Designing a minibinder for phosphopantetheine adenylyltransferase

The target was phosphopantetheine adenylyltransferase from Macrococcus caseolyticus, an enzyme of coenzyme A biosynthesis. Its site spanned helices, strands and loops, mixing hydrophobic patches with charged residues.

Target sequence: MKNIAVIPGSFDPITLGHLDIIKRSAGLFDVVHVSVLNNASKQGFFTIEERIEMISEAVKDIPNVEVEYFQGLLVDYCNKVGAKQIVRGLRAVSDFEYEMQLTSMNKKLDDDLETLYMMTNNQYSFISSSMTKDVAKYGGDVSSIVPPNVELALKQKYAEINRRP

Starting binder, 94 residues: DDDDEEEFAELLALYRELLRRSEPVAVKGVPGFRTPSGNLAVPVGPEFSADGRPSEVMFQYLDDDTGEWQSVIFDKDSDADEVREILEDLLREQ

In silico complex, binder last:
């Protein structure tokens, strides 16, 4: 039986912190699904198609990574692809109360789908998609925090925004 | 800017209030909650900044009108009015 994991996220855009988690998960599981969630608010910074393309390019040399988006409940998606584990990244020591609130809401539950938390490397702990967009918005250098194709996409997107007639 | 950070803090406070006022329930074998409005919901989780504070929050809820699960993702760059409306609707007791 294949050991299959799902890494869900908005990936708007993917960062080197995300990529670190993806690469390490690909070493632990037979198949890793990097799965983009569609936001109910309808508008991300990048379209779903743009995000899929950026992730696919960033992981193109990792053969056991699948990149896709899905709609609907995450657990139904995990069952559809045969995943028994969800991998989530922690960039820093999380707020204890916040994590306890999420975990303890259903502490009697026998969970067939396990969540595995993976600490990012300290060198990536400060990186988020939101911070990356802020740095790029003001013309800052993002080359050390996102893959090269994402750096190009950020520059192009802000050039388009700044060109609005 | 300061307005974006303040709006995110307000949204985060609303989400924490939602969690506090919701009943914990199992949703297809994973931890979830039933909101004051009666909707089933599942936290997917926050992303955290380096100082340990949330930088992005993600959860799913079942829209009772459509029967479809909706994903809500918000950070300081989100349309605060749109996210606030969703959170307030889920907090509204019936």
């Amino acid at each position: 039986m294949k050991n299959i994991a799902v890494i869900p996220g908005s990936f708007d855009p993917i960062t080197l912190g995300h990529l670190d988690i993806i690469k390490r998960s690909a070493g632990l599981f037979d198949v890793v699904h990097v799965s983009v969630l569609n936001n109910a608010s309808k508008q991300g910074f990048f379209t779903i198609e743009e995000r899929i393309e950026m992730i696919s390019e960033a992981v193109k040399d990792i053969p056991n990574v699948e990149v896709e988006y899905f709609q609907g409940l995450l657990v139904d998606y995990c069952n559809k692809v045969g995943a028994k584990q969800i991998v989530r990244g922690l960039r820093a020591v999380s707020d204890f109360e916040y994590e306890m609130q999420l975990t303890s809401m259903n502490k009697k539950l026998d969970d067939d789908l396990e969540t595995l938390y993976m600490m990012t490397n300290n060198q990536y702990s400060f990186i988020s998609s939101s911070m990356t967009k802020d740095v790029a918005k003001y013309g800052g250098d993002v080359s050390s925090i996102v893959p090269p194709n994402v750096e190009l996409a950020l520059k192009q997107k802000y050039a388009e925004i700044n060109r609005r007639p | 800017d300061d307005d974006d950070e303040e709006e995110f803090a307000e949204l985060l406070a609303l989400y924490r209030e939602l969690l506090r006022r919701s009943e914990p329930v199992a949703v297809k074998g994973v931890p979830g909650f039933r909101t004051p409005s009666g909707n089933l919901a599942v936290p997917v989780g926050p992303e955290f900044s380096a100082d340990g504070r949330p930088s992005e929050v993600m959860f799913q809820y079942l829209d009772d009108d459509t029967g479809e699960w909706q994903s809500v993702i918000f950070d300081k760059d989100s349309d605060a009015d749109e996210v606030r409306e969703i959170l307030e609707d889920l907090l509204r007791e019936q």

All structures and binding changes here were computed predictions, not measurements. Each mutant was made from the running best, initially the starting binder, and only improvements were carried forward. Substitutions always refer to the binder.

1. This mutant combined K28S, Q60E, S71A and K76E. Binder K28 and K76 had formed salt bridges with target D76 and D134, Q60 had hydrogen-bonded to the target backbone at G72 and L74, and S71 had paired backbones with target A40. Our model estimated that the set diminished binding. Both bridges and the G72 bond disappeared, and binder E76 faced target D134. Lost pairing and charge repulsion were plausible causes.

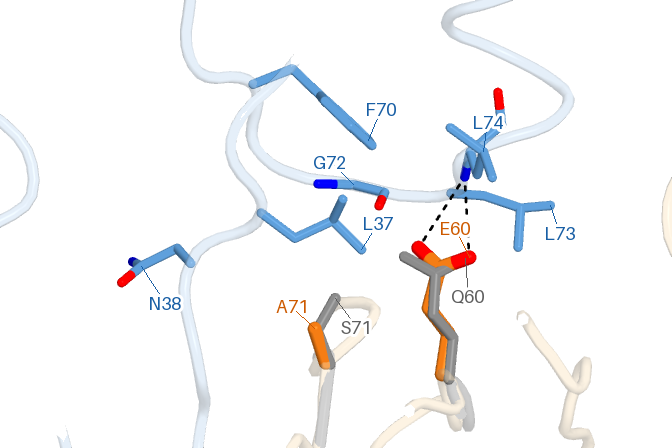
Q60E and S71A near target L37, G72 and L74, with old side chains gray, new ones orange and target residues blue. The close-ups each come from a single predicted structure, whose polar contacts are dashed; some don't hold up in repeat predictions, and the text doesn't count them.

2. F33Y and P54F changed residues that had rested on target M105 and Y98, respectively. Binding was expected to stay about level with the running best. The tyrosine grazed target L102 and the phenylalanine met target D95, suggesting that neither original contact was essential.

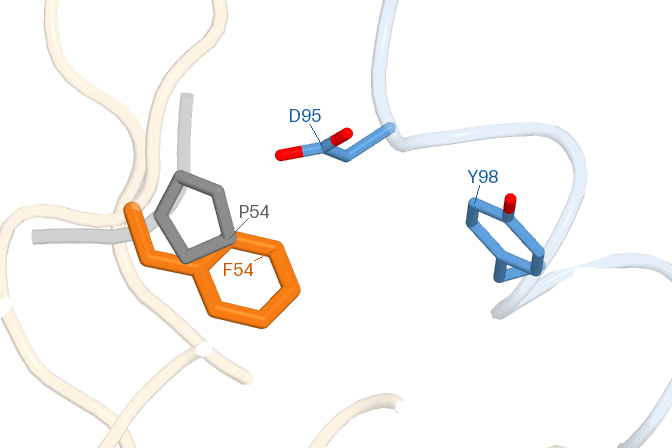
P54F beside target D95 and Y98.

3. K28D and P43E replaced the lysine paired with target D76 and a strand proline lying against target L102. Predicted binding got worse. Binder D28 now sat near the acidic target D76, while E43 touched target T103. Turning attraction into repulsion probably hurt, although the proline substitution may have contributed.

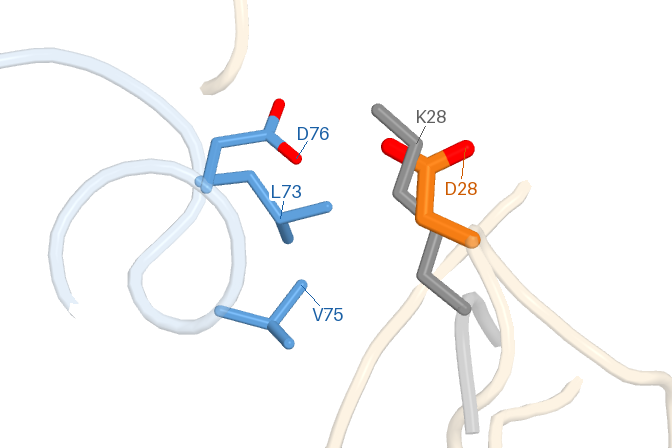
K28D beside target L73, V75 and D76.

4. L19K and V44N altered a helix leucine that had brushed target Q101 and a strand valine against target L74. The modelled interaction persisted essentially unaltered. Binder K19 formed a salt bridge with target E99, and N44 kept the valine's contacts, including a backbone hydrogen bond to target R88. Packing lost at target M105 and N106 may have offset any gain.

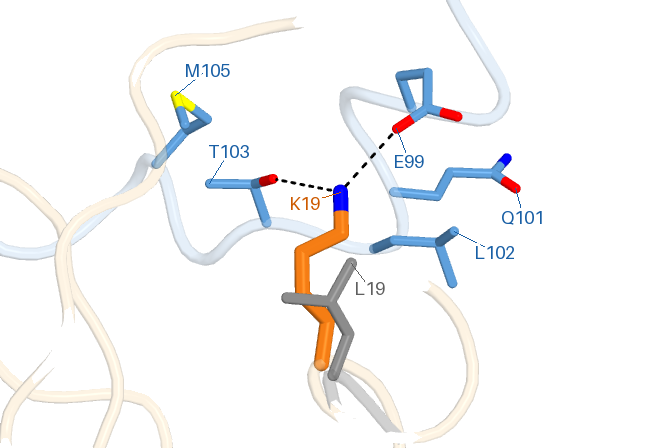
L19K among target E99, L102 and T103.

5. F48Q, E56D, V72T and D75H came together. Binder F48 had contacted target L90 and S94, E56 had hydrogen-bonded to target S10, and the others had made only glancing contact. Following these substitutions, predicted binding was about the same. The shorter D56 lost its bond, but binder Q48 and H75 bonded to target D95 and S130, perhaps compensating.

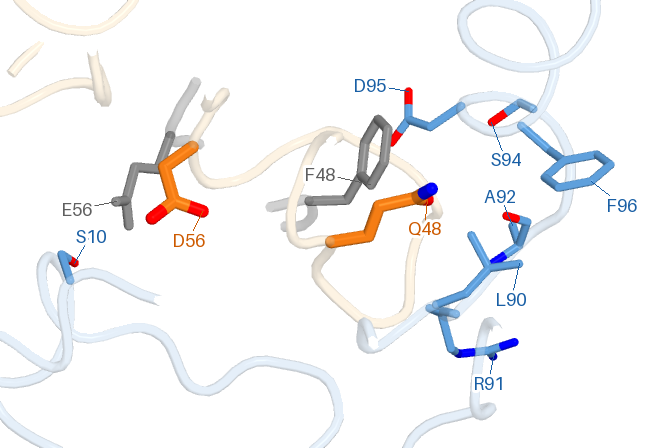
F48Q and E56D near target S10, L90 and D95.

6. S55D and D65E changed a strand serine just within reach of target R91 and S128, and a loop aspartate with no lasting contact. This mutant was predicted to outperform the running best, and both substitutions were kept. Binder D55 formed a salt bridge with target R91 and a hydrogen bond to S128. Since binder E65 remained unengaged, the new carboxylate at position 55 was the likelier cause.

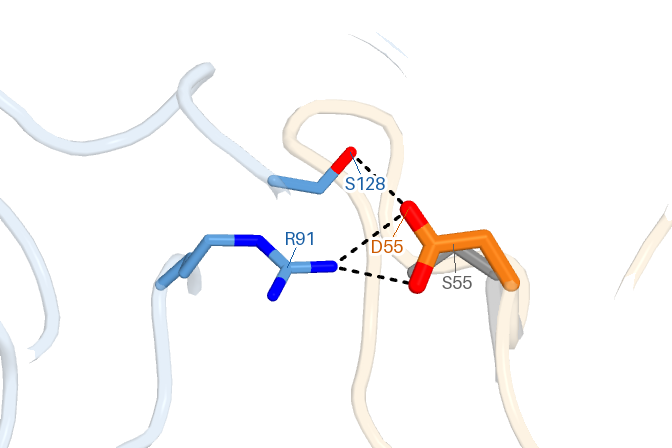
S55D beside target R91 and S128.

7. D55R and M58A replaced that aspartate and a strand methionine lying on target G9 and L37. Our model estimated that the pair diminished binding. Binder R55 found no stable partner, and A58 scarcely reached target L37. Arginine probably suited the neighborhood of target R91 poorly, while alanine seemed too small to fill the methionine's space.

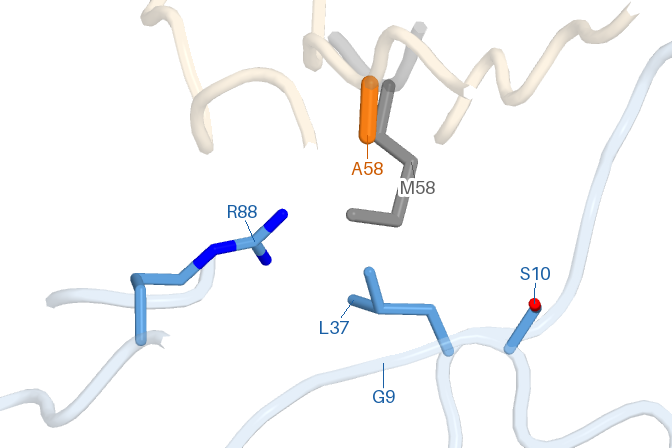
M58A near target G9, S10 and L37.

8. G32V and V42F changed a glycine that had skimmed target M105 and a valine against target L73. Binding was expected to decrease relative to the running best. Binder V32 only grazed target N106, and F42 spread over target L73, L74 and V75, but contacts with target D76, L90 and R91 were lost elsewhere. The added bulk may have unsettled the binder's sheet.

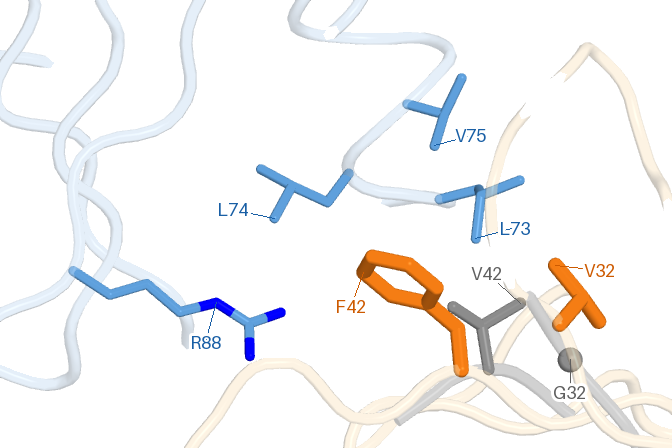
V42F and G32V with target L73, L74 and V75.

9. P46A and D77Y replaced a proline loosely touching target R88, Y98 and E99, and a loop aspartate close to target D134. Predicted binding got better, and both were carried forward. Binder A46 had no steady partner, whereas Y77 lay against target K133 and D134 and hydrogen-bonded to the latter. Replacing repulsion with polar and aromatic contact likely helped, even though binder D55 lost its salt bridge.

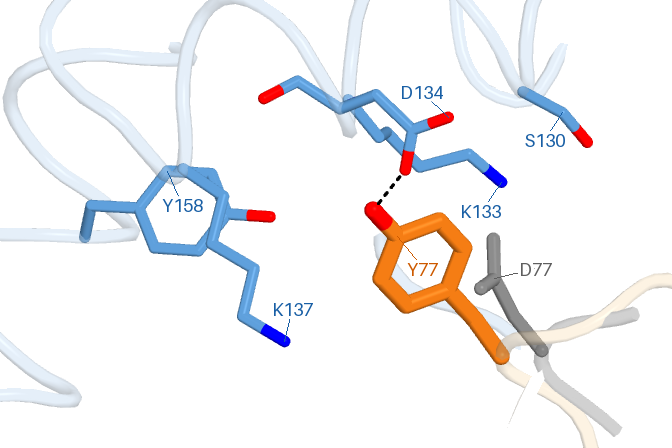
D77Y beside target K133 and D134.

10. P54V and S71A changed a proline now clear of the target and a serine contacting target L37 and N39. The modelled interaction remained about as strong. Binder V54 reached target Y98, while A71 kept only target L37, in what may have been an even trade.

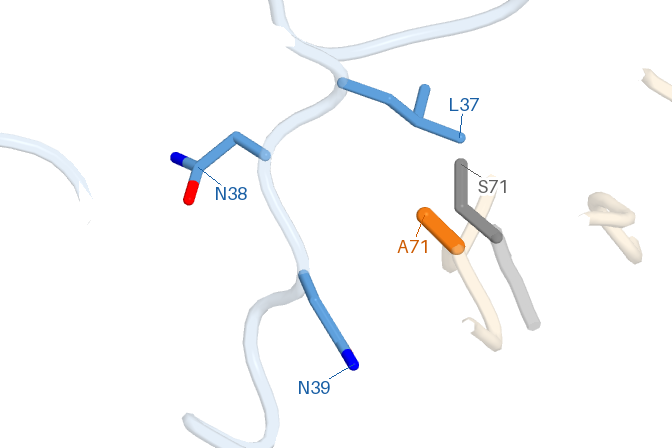
S71A beside target L37, N38 and N39.

11. V44D and F48W altered residues whose backbones had bonded to target R88 and R91; the valine had also touched target L37. Predicted binding was greatly reduced. Binder D44 formed a salt bridge with target R88, and W48 contacted target L90 and D95 through E97, but the binder shifted and lost contacts at target S10, L37 and N39. The local gains apparently came at the expense of the overall fit.

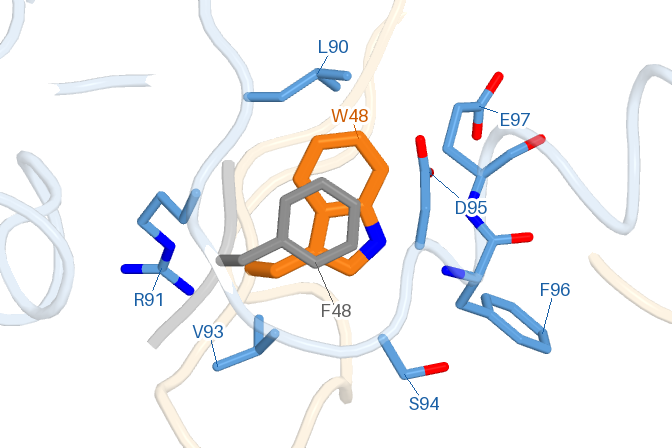
F48W among target L90, D95, F96 and E97.

12. R16E and S71A accompanied the reversions A46P and D55S. Binder R16 and A46 had lacked stable contacts, D55 had bonded to target S128 and S130, and S71 had touched target L37 and N39. In the prediction, this mutant probably underperformed the running best. The binder moved, E16 stayed unengaged, P46 met target Y98 and A71 preserved the serine's contacts. Binder S55 lost the aspartate's hydrogen bonds, a plausible cost.

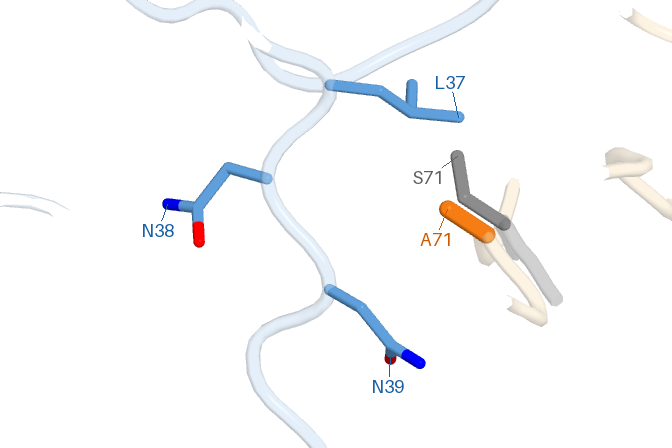
S71A with target L37, N38 and N39.

13. This mutant carried D4W, R16D, F48Q and D55L. Binder D4 had grazed target K137, R16 had been unengaged, F48 had bonded to target R91, and D55 to target S128 and S130. Our model estimated that binding fell sharply. In a shifted pose, binder W4 and D16 made little or no contact, Q48 met target S94 and F96, and L55 leaned on target R91. Losing the aspartate's bonds and the backbone bond from binder V44 to target R88 may both have mattered.

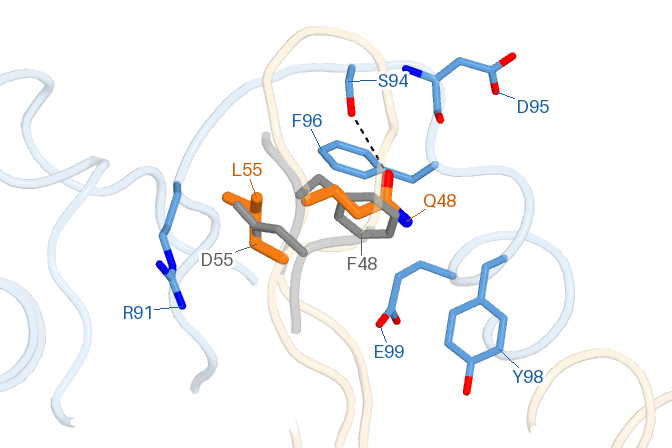
F48Q and D55L near target R91, S94 and F96, with the old binder laid onto the new pose.

14. L19K and Y77D replaced a leucine against target T103 and the tyrosine on target K133 and D134. Binding was expected to decrease. Binder K19 hydrogen-bonded to the target backbone around L102, while D77 again placed an acid beside target D134. L19K had been tolerated in mutant 4, making the lost tyrosine the likelier cause.

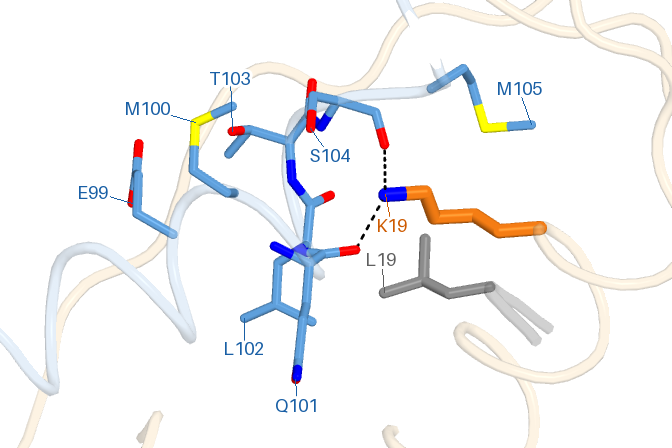
L19K among target Q101, L102, S104 and M105.

15. M58L and S71A changed the methionine on target G9 and S10 and the serine on target L37 and N39. Predicted binding stayed about where it was. Although the binder shifted, these contacts survived, and L58 also reached target L37. Leucine apparently supplied the hydrophobic bulk that alanine had lacked at position 58.

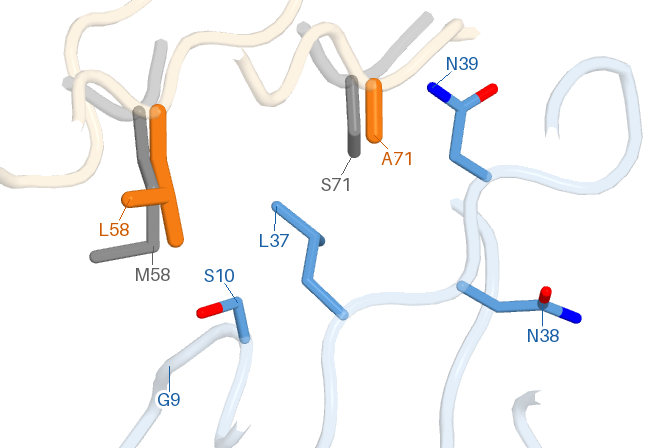
M58L and S71A near target G9, S10, L37 and N39.

16. Q60E and Y77D replaced the glutamine bonded to target G72 and L74 and the tyrosine bonded to target D134. The modelled interaction weakened greatly. The pose changed, binder E60 lost the G72 bond, and D77 merely brushed target Q43. Glutamate cannot donate a hydrogen bond to a backbone carbonyl as glutamine can, which probably compounded the loss of the tyrosine.

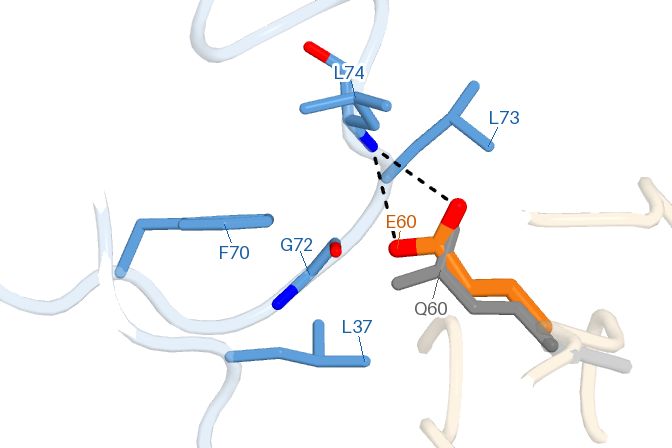
Q60E beside target G72, L73 and L74.

17. D1S, R16E, I73V and E93P came together. Binder I73 had contacted target S10, L37 and K42, D1 had grazed target Y138, and the others had no lasting partners. Predicted binding was enhanced, and all four were kept. Binder E16 hydrogen-bonded to target Y98, V73 retained target L37 and made a backbone bond to N39, and binder E82 settled against target K42. Binder S1 and P93 stayed peripheral. The smaller valine may have seated this target loop better, but no substitution was isolated.

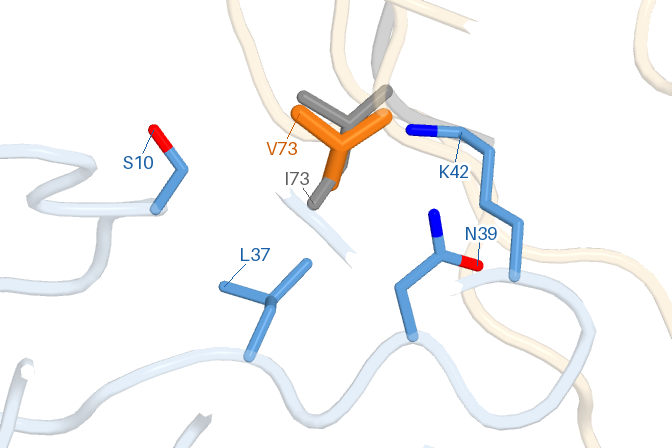
I73V among target S10, L37, N39 and K42.

18. This mutant combined A26I, E47V, Q60G and E82D. Binder A26 had skimmed target L109, while E47 had bonded to target H18 and S129, Q60 to target G72 and L74, and E82 to target K42. It was predicted to underperform the running best by a wide margin. Binder I26 remained marginal and D82 kept its bond, but V47 and G60 lost their predecessors' hydrogen bonds, the likeliest explanation.

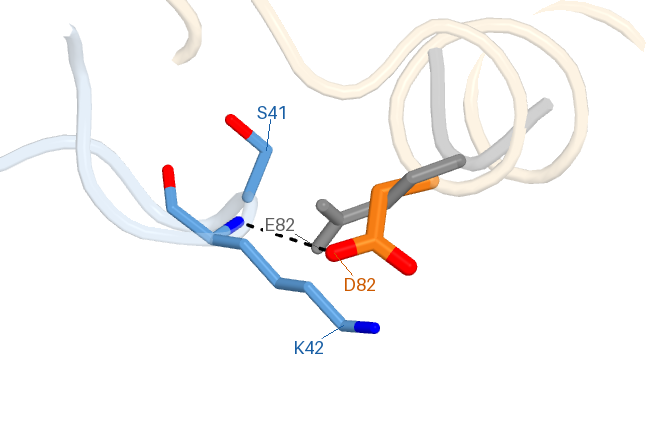
E82D beside target S41 and K42.

The overall best was mutant 17, predicted to bind far better than the starting design. It carried D1S, R16E, P46A, S55D, D65E, I73V, D77Y and E93P.

Final sequence: SDDDEEEFAELLALYEELLRRSEPVAVKGVPGFRTPSGNLAVPVGAEFSADGRPDEVMFQYLDDETGEWQSVVFDKYSDADEVREILEDLLRPQ

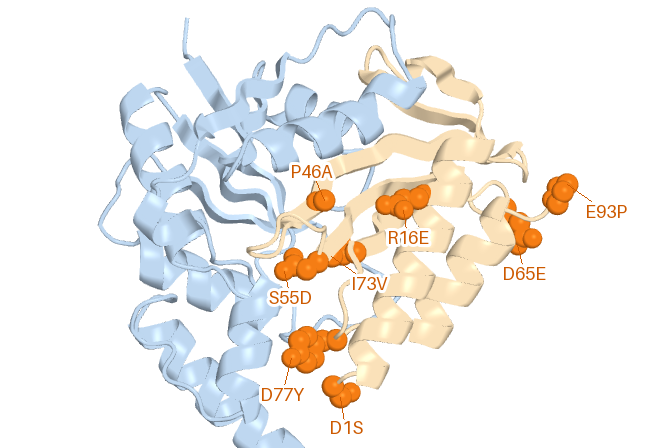
The final complex, with the target pale blue, the binder pale orange and side chains that differ from the start as orange spheres.

The predictions favored a binder sheet with moderate hydrophobic bulk and well-matched polar side chains. On the binder, that meant glutamine at 60 for the target backbone at G72 and L74, aspartate at 55 for target S128, glutamate at 47 for target H18 and S129, lysine at 28 for target D76, and tyrosine at 77 for target K133 and D134. Methionine or leucine at 58 and valines at 42, 44 and 73 covered target G9, L37 and L73. Binder positions 54 and 71 were more forgiving.

The predictions disfavored acids at binder positions 28, 60, 76 and 77, arginine or leucine at 55, and very small residues at 58 or 60. They also disfavored extra bulk at 32 and 42, and aspartate at 44 combined with tryptophan at 48, where new contacts came with the loss of existing ones. Because substitutions always came in groups, each preference at a single position remained an inference.